Side-chain substitutions in a minibinder

The target is a substrate-binding domain-containing protein from a Verrucomicrobiota bacterium.

Target sequence: MRLSSQKKKVTIHDVAALTGVSYQTVSRVINGMPEVSATTRARIQKVLAEVGFRPNLTARQLASKRSTTVGLVTFATNFYGPSQIMVNSEQASKEFGLTFMFSGILEPSTRDIRRAVDELCAHQVCGILIHLPWEVDLRDLQDVCRDVPIVAADSDFGFECPSVFINQELGSRKATRHLLQVGHKKVAHIRGPVLWRAAKLRYIGWQKELKAARLPLGPVVDGDWTAESGFKAAQELISNHWGKFTAIVVANDQMALGAIRAFEESSIRIPQKISLVGFDDIPEAGFFRPPLSTIKQDFASLGRLSIQCLMAKVDPSQPPLTNRTIQPFFIERASTAPPAKPNTPAQGPNRIPTTPHQLRKQI

Starting binder sequence: MSGLSPEDLESAMRIFIRDEGFTPSIKTREDAFKAFAKSVAFGYQLKPSPSGKTPDEELDEILRRNPDLRRKLEALIDEALREQR

Structure prediction before any mutation:
């Protein structure tokens, strides 16, 4: 009984072995080339029909002896960043005339990652793009697929490979710098999950910008990228850190949405009392109330440059392309303003009588 | 957590410590293990245990089965707590 495994497709090499001819001869028959005797052609055609062979290669691929399929290994595609990487990598693959095969992992284990890579290699992909949101040591992965190039898309595997990054640290520095430039001196952070590379780098950017300005670090509260966790993190800031911040750098837009809701329920006005900056520039960010100042990530360039890096390793006619870092942009909207004057009587937070979980289902 | 090898968990602890997962409220090994277990569940978006165990309980069971891993993690925690002083 077969459980969870895919059927192995018959290859041109399998047909060559079955018929006793070269790969090139089988390829000529598949592509209708005339340099095969009628007897040999008929024999090969009979075997192709008997095994149910379906060509999945172009004539250009057969001539070059390389696959036109690129693989992607990734996790957590229900989150904005990983989903955007997947979509934009697939779109870039099409621009290069490539097909795209996705192998998602279900659990964040080195065993699952290796299995996903093994699966892609068994399908004879010409290159593998890997995006994992956390750091993981994959140094022994090179032994699994030695002849298949690997490119890191906004990821770090503990070995040298061609890599394309969005400059996550710089993005967070830009968000923090904006708040300092408009006059804030007490800047809190709602941090993403510590084990995610992006969360770490955004935390570092917030820290470095405050330290460069010779300002103390404000309070830090951790969330999990979800709006619900942003709501709870803002409640924590209100309850336990009130007066210690006038602005917040939030590690993503979804948590910023939740935080806005928590401040609204406590009658704390954004940006008049508290300023707030998100990260991502999700399509909805301009329609939050207030419209959200945030950091825009260029996922289209990430996808395109990652595929270009793979093609540079596979196709010598392609221009060389190695490591790249993509710069994010600050997008100013209406969630930031100068801090309230110190001598204005403080309007204390109101206690929120309900929690956001009454408005959202648990998974 | 059952899909994570002892090597995966050791690596995650090293990252958790390096990337300032230890807040000032973490003062004991017990505090550190609780915070770490929660961080693993959050950071890796783990599904709830089929047995209904919390992340704390699941980690404790893994450590009982893997005394070498427990010793390694305790050493890492002890060093991190000492460096915070």

All structures and changes in binding described here are computed predictions, with no measurement to confirm them.

What does asparagine in place of Asp19 do? In the binder's first helix, this aspartate rests against the target's Lys200 and lies close to another negative side chain, the target's Glu135. Predicted binding is much stronger, and the variant becomes the baseline, the design on which the next substitution is made. Asn19 still touches Lys200, now lies against Val194 of the target as well, and hydrogen bonds to both Glu135 and the Val194 backbone. The likely reason for the gain is that a neutral amide of nearly the same size removes the repulsion and supplies a hydrogen bond donor.

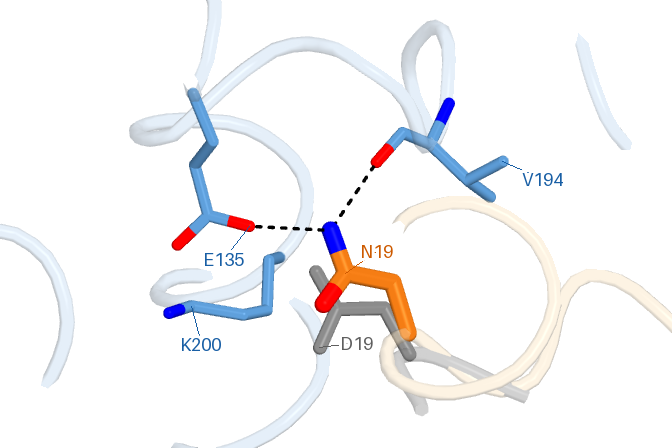
Asparagine (orange) in place of Asp19 (gray), with the target's Glu135, Val194 and Lys200 in blue. Each close-up shows one of several predicted models, with close polar atoms joined by dashes; the discussion ignores those that don't recur across predictions.

How does the binder fare with phenylalanine in place of Gln45? This loop glutamine lies against the target's Phe75 and Phe79 and hydrogen bonds to its Thr77. The substitution is predicted to be tolerated, with no real gain, so the baseline stays. The new ring only grazes Phe79, and elsewhere the binder's Glu20 loses a hydrogen bond to the target's Gln207. Having aromatic neighbors evidently does not ensure that an added ring will settle against them.

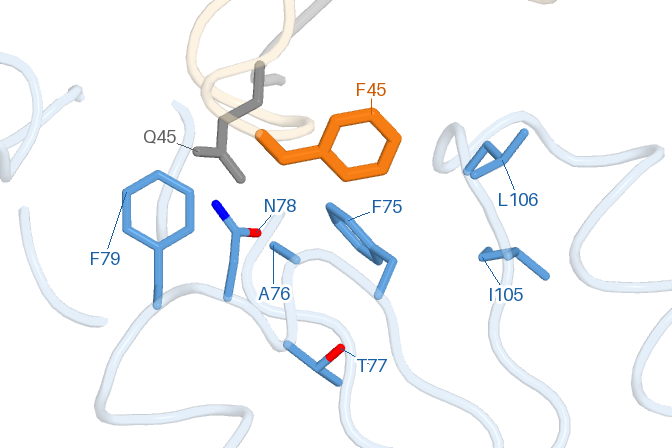
Phenylalanine in place of Gln45, with target residues including Phe75, Thr77 and Phe79.

What follows from phenylalanine in place of Ala12? The alanine, in the first helix, makes only faint contact with the target's Leu195. Predicted binding is about the same, and alanine is retained. Phe12 reaches the target's Pro108, while the binder's Phe16 picks up contact with Leu195. The contacts do not explain why this added nonpolar packing brings no benefit.

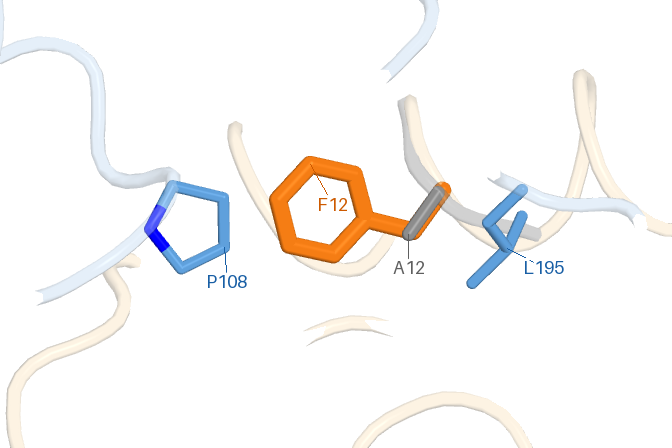
Phenylalanine in place of Ala12, with the target's Pro108 and Leu195.

What happens with glycine in place of Gln45? This removes the side chain that meets the target's Phe75, Thr77 and Phe79. The variant comes out level in the prediction and is not carried forward. Glycine just brushes those three residues, and contacts shift elsewhere. The backbone of the binder's Gly3 bonds to the target's Glu107, binder Ser39 meets target Leu195, and binder Tyr44 exchanges contact with target Trp134 for Glu107. Hydrogen bonds from the binder's Asn19 and Gly43 to the target's Glu135 and Trp196, respectively, are lost. The gains and losses may roughly cancel.

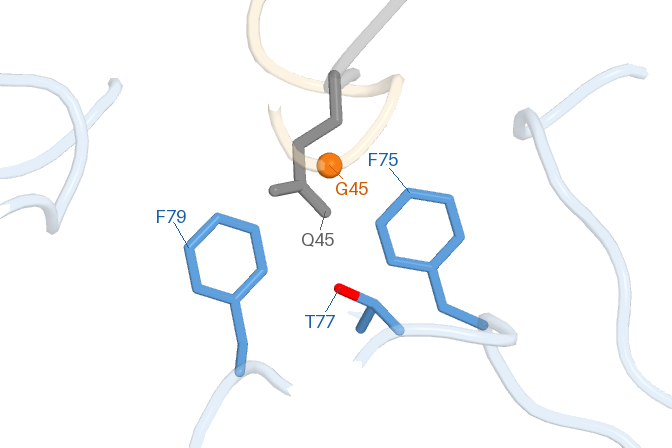
Glycine in place of Gln45, with the target's Phe75, Thr77 and Phe79.

What is the effect of threonine in place of Asp8? From the first helix, the aspartate hydrogen bonds to the side chain and backbone of the target's Thr110. The substitution is predicted to be advantageous and joins Asn19 in the baseline. Thr8 takes different partners on the target, forming a hydrogen bond with Glu107 and resting against Pro108, while the binder's Leu4 loses contact with the target's Ser109. Threonine plausibly suits this loop because it offers a hydroxyl to the glutamate and a methyl group to the proline, and brings no negative charge near Glu107.

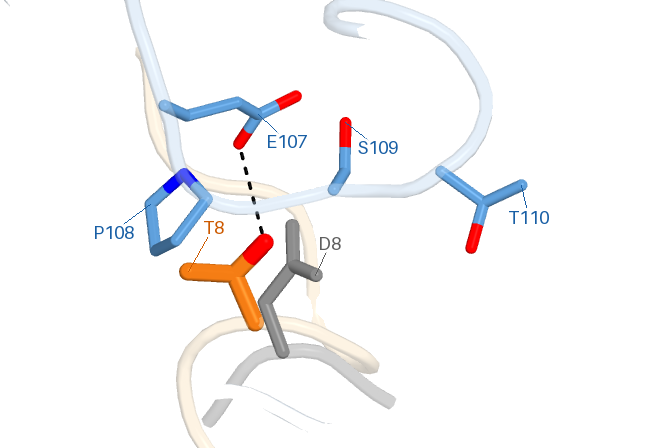
Threonine in place of Asp8, with the target's Glu107, Pro108, Ser109 and Thr110.

How does leucine in place of Tyr44 compare? The tyrosine, in the second helix, nestles among the target's Pro108, Trp134 and Leu195. Predicted binding is weaker, so tyrosine stays. Leucine keeps Pro108 and Trp134 but touches the target's Phe75 instead of Leu195. The binder's Gly43 also loses a backbone hydrogen bond to Trp134 and its Ile15 loses contact with the target's Glu135, although its Leu4 now meets the target's Glu107. A broad, flat ring probably fits this nonpolar patch better than a branched chain, and may help keep the adjacent backbone in position.

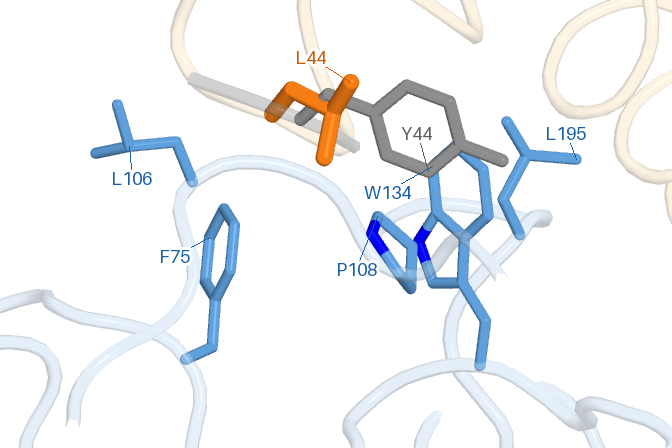
Leucine in place of Tyr44, with the target's Phe75, Leu106, Pro108, Trp134 and Leu195.

What about leucine in place of Arg18? This arginine in the first helix forms a salt bridge with the target's Glu135. The variant comes out behind in the prediction and is set aside. Leu18 makes no lasting contact with the target. Losing the charge pair is the likely cost, since a shorter, nonpolar side chain has little to offer a glutamate.

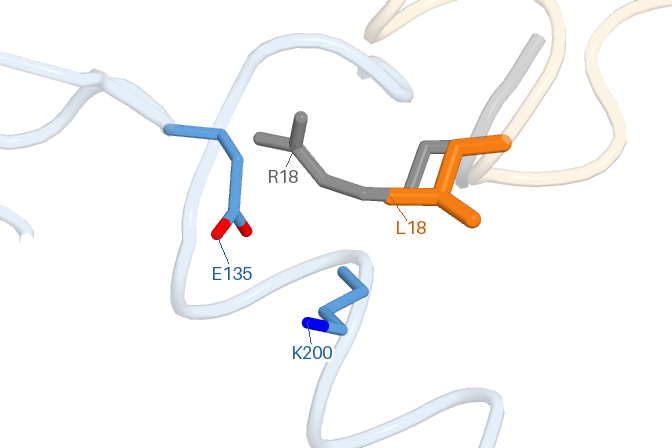
Leucine in place of Arg18, with the target's Glu135 and Lys200.

What changes with glutamate in place of Asn19? In the current baseline, the asparagine hydrogen bonds to the backbone of the target's Val194 and leans on its Lys200. The substitution is predicted to be severely damaging, and Asn19 remains. Glutamate gains a salt bridge with Lys200, but it gives up the backbone bond and returns a negative charge to the neighborhood of the target's Glu135. Both acidic residues tried here fare far worse than asparagine, which suggests that avoiding this repulsion and donating a hydrogen bond matter more than pairing with the lysine.

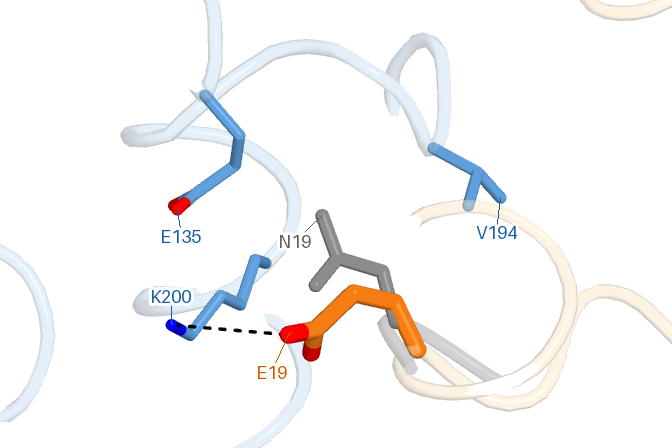
Glutamate in place of Asn19, with the target's Glu135, Val194 and Lys200.

Where does threonine in place of Phe42 leave the design? The phenylalanine belongs to the second helix and lies against the target's Asp224. This variant comes out ahead in the prediction, so the baseline now carries Thr8, Asn19 and Thr42. Threonine touches the same aspartate with no new hydrogen bond, and the contacts alone do not account for the gain. One possibility is that a small polar side chain is a better neighbor for a charged carboxylate than a large hydrophobic ring.

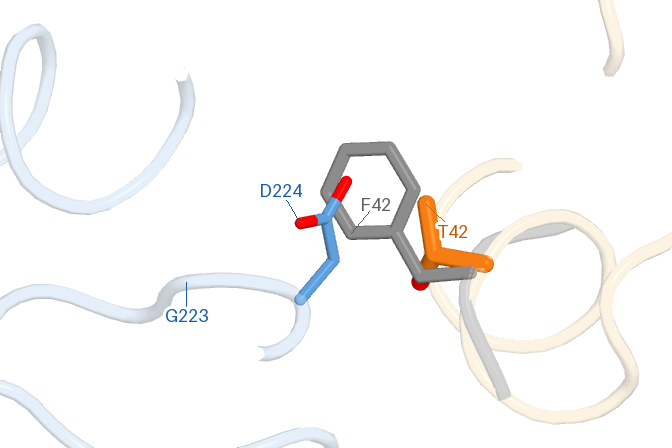
Threonine in place of Phe42, with the target's Gly223 and Asp224.

What comes of leucine in place of Glu20? Sitting in the loop after the first helix, the glutamate hydrogen bonds to the target's Tyr203 and Gln207, lies against that tyrosine, and bonds through its backbone to the target's Arg191. Predicted binding is much weaker, and the baseline is unchanged. Leucine keeps only a glancing contact with Arg191. The binder's Asn19 loses its own backbone bond to that arginine, while a new one forms between binder Ser5 and target Glu107. The glutamate appears to anchor this stretch of the binder through hydrogen bonds that a hydrocarbon side chain cannot make.

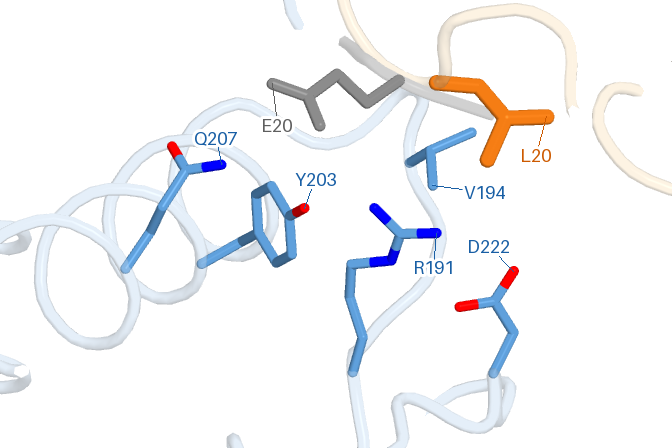
Leucine in place of Glu20, with the target's Arg191, Val194, Tyr203, Gln207 and Asp222.

How does glycine in place of Gln45 behave now that Thr8 and Thr42 are present? The glutamine still contacts the target's Phe75 and Phe79 and bonds to its Thr77. Once again predicted binding hardly moves, and glutamine is kept. Glycine retains just a light touch on Phe75. Taken with the earlier variants at this position, the result suggests that the glutamine's contacts add little overall.

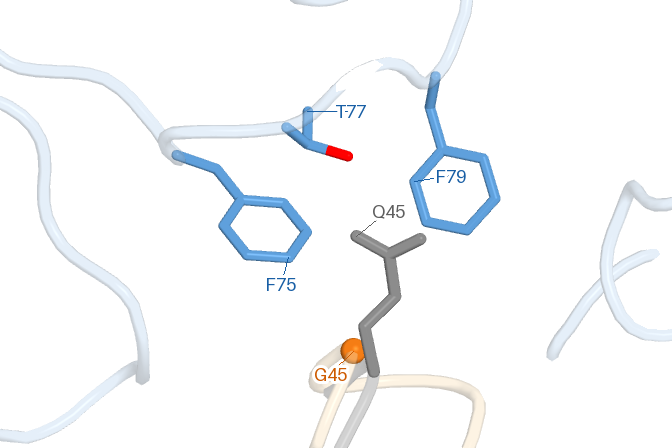
Glycine in place of Gln45 on the updated baseline, with the target's Phe75, Thr77 and Phe79.

What does valine in place of Gly43 do? This glycine in the second helix hydrogen bonds through its backbone to the target's Trp134 and Trp196. The variant falls far behind in the prediction and is dropped. Valine presses against the target's Pro108, Trp134 and Leu195, but both backbone bonds disappear. Also lost are the binder's Tyr44 contact with Leu195, its Gln45 bond to target Thr77 and its Asn19 backbone bond to target Arg191. New packing of the binder's Ala12 and Ser39 against Leu195, and of Asn19 against target Val194, does not compensate. Glycine probably lets the helix approach the tryptophans more closely than a branched side chain allows.

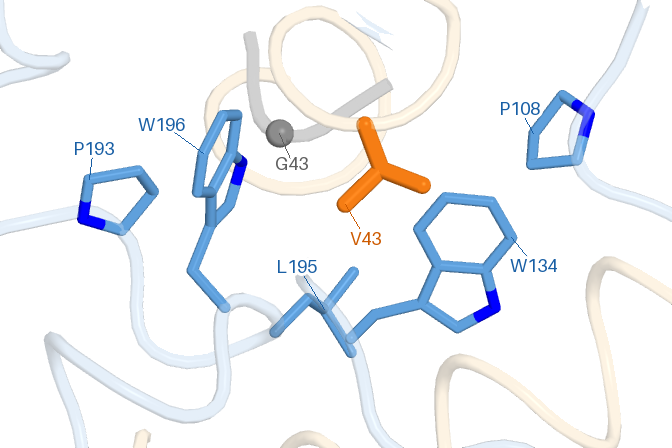
Valine in place of Gly43, with the target's Pro108, Trp134, Pro193, Leu195 and Trp196.

What is the result of valine in place of Leu4? The leucine, in the loop at the binder's amino terminus, rests on the target's Glu107. The substitution is predicted to be tolerated, without improvement, and Leu4 stays. The shorter valine scarcely reaches Glu107. Elsewhere the binder's Ser5 gains a backbone bond to that glutamate, its Ala12 meets target Leu195, and its Glu20 loses the bond to target Gln207. The leucine's contact seems to be minor or easily offset.

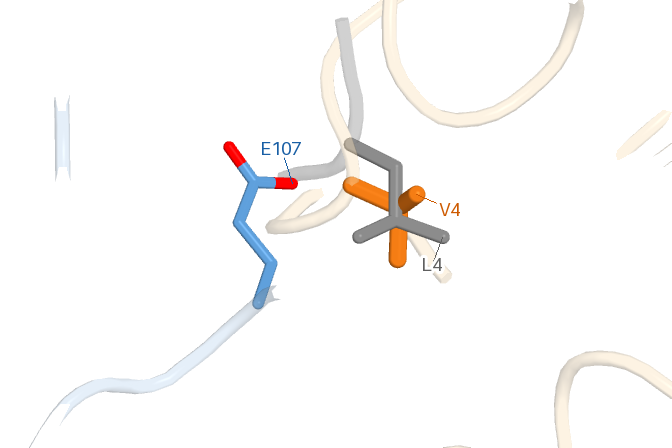
Valine in place of Leu4, with the target's Glu107.

How does the design respond to aspartate in place of Thr23? This loop threonine only skims the target's Arg191 and Asp222. The prediction puts the variant level with the baseline, which is retained. Asp23 finds no steady partner on the target, despite the nearby arginine, though the backbone of binder Ser5 bonds to target Glu107. Position 23 is probably too peripheral for the added charge to matter much.

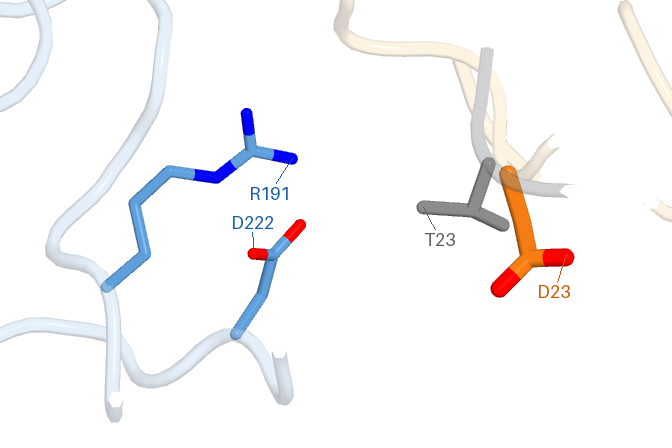
Aspartate in place of Thr23, with the target's Arg191 and Asp222.

And histidine in place of Gly3? The glycine, in the amino-terminal loop, has marginal contact with the target's Glu107. Predicted binding is essentially unchanged, so the substitution is not kept. Histidine's contact with Glu107 is just as slight, which suggests that the added ring contributes little to the interface. The bond between binder Glu20 and target Gln207 is again lost with no evident penalty, so that bond alone is unlikely to explain the importance of Glu20.

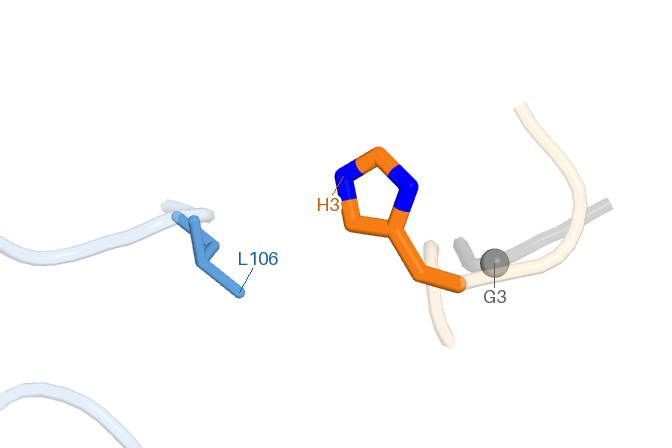
Histidine in place of Gly3, with the target's Leu106.

What happens with tryptophan in place of Ala12? In the baseline, this first-helix alanine still makes only faint contact with the target's Leu195. Predicted binding is far weaker, and alanine stays. Trp12 lies against the target's Pro108, while the binder's Asn19 gains contact with target Val194 and loses its backbone bond to target Arg191. Phenylalanine also reaches Pro108 and is tolerated on an earlier baseline, so an aromatic ring is not in itself the problem. The larger indole may shift the helix, or the intervening substitutions may leave less room; the contacts do not settle which.

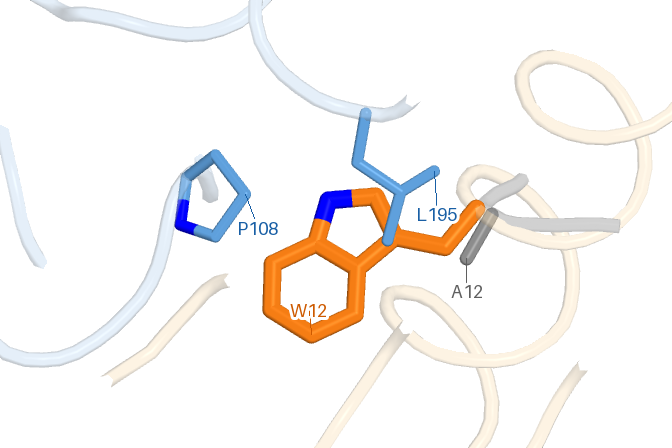
Tryptophan in place of Ala12, with the target's Pro108 and Leu195.

The best design overall has threonine in place of Asp8, asparagine in place of Asp19 and threonine in place of Phe42. Its predicted binding is much stronger than that of the starting binder, and its interface is modelled with confidence.

Final binder sequence: MSGLSPETLESAMRIFIRNEGFTPSIKTREDAFKAFAKSVATGYQLKPSPSGKTPDEELDEILRRNPDLRRKLEALIDEALREQR

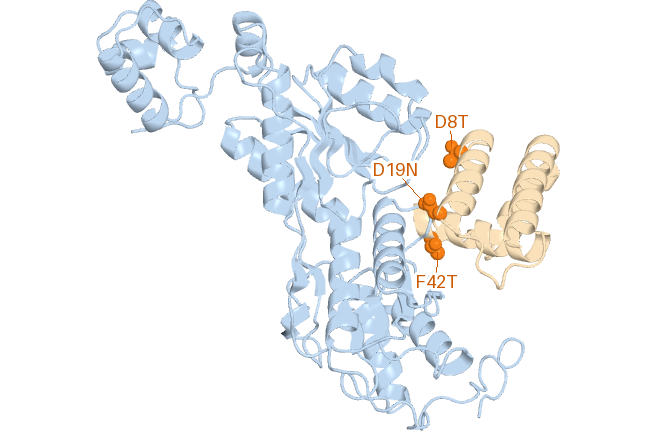
The final complex, with the target in pale blue, the binder in pale orange and the binder's Thr8, Asn19 and Thr42 side chains as orange spheres.

Against this target, the predictions favor a binder with two main contact regions. One is polar and lies at the end of the first helix: a positive side chain at position 18 to pair with the target's Glu135, a neutral amide at 19 to bond to its Val194 backbone, and glutamate at 20 to engage its Tyr203 and Gln207 while the binder's backbone meets Arg191. The other is in the second helix, where glycine at 43 lets the backbone bond to the target's Trp134 and Trp196, and tyrosine at 44 covers its Pro108, Trp134 and Leu195. Small, polar threonine is favored over aspartate at position 8, beside the target's Glu107 and Pro108, and over phenylalanine at 42, beside its Asp224.

The predictions disfavor an acidic residue at binder position 19, leucine at 18, 20 or 44, valine at 43 and tryptophan at 12. Positions 3, 4, 23 and 45 accept the substitutions tried with little predicted effect. Across these variants, compatible charges and intact backbone hydrogen bonds appear to count for more than added nonpolar bulk.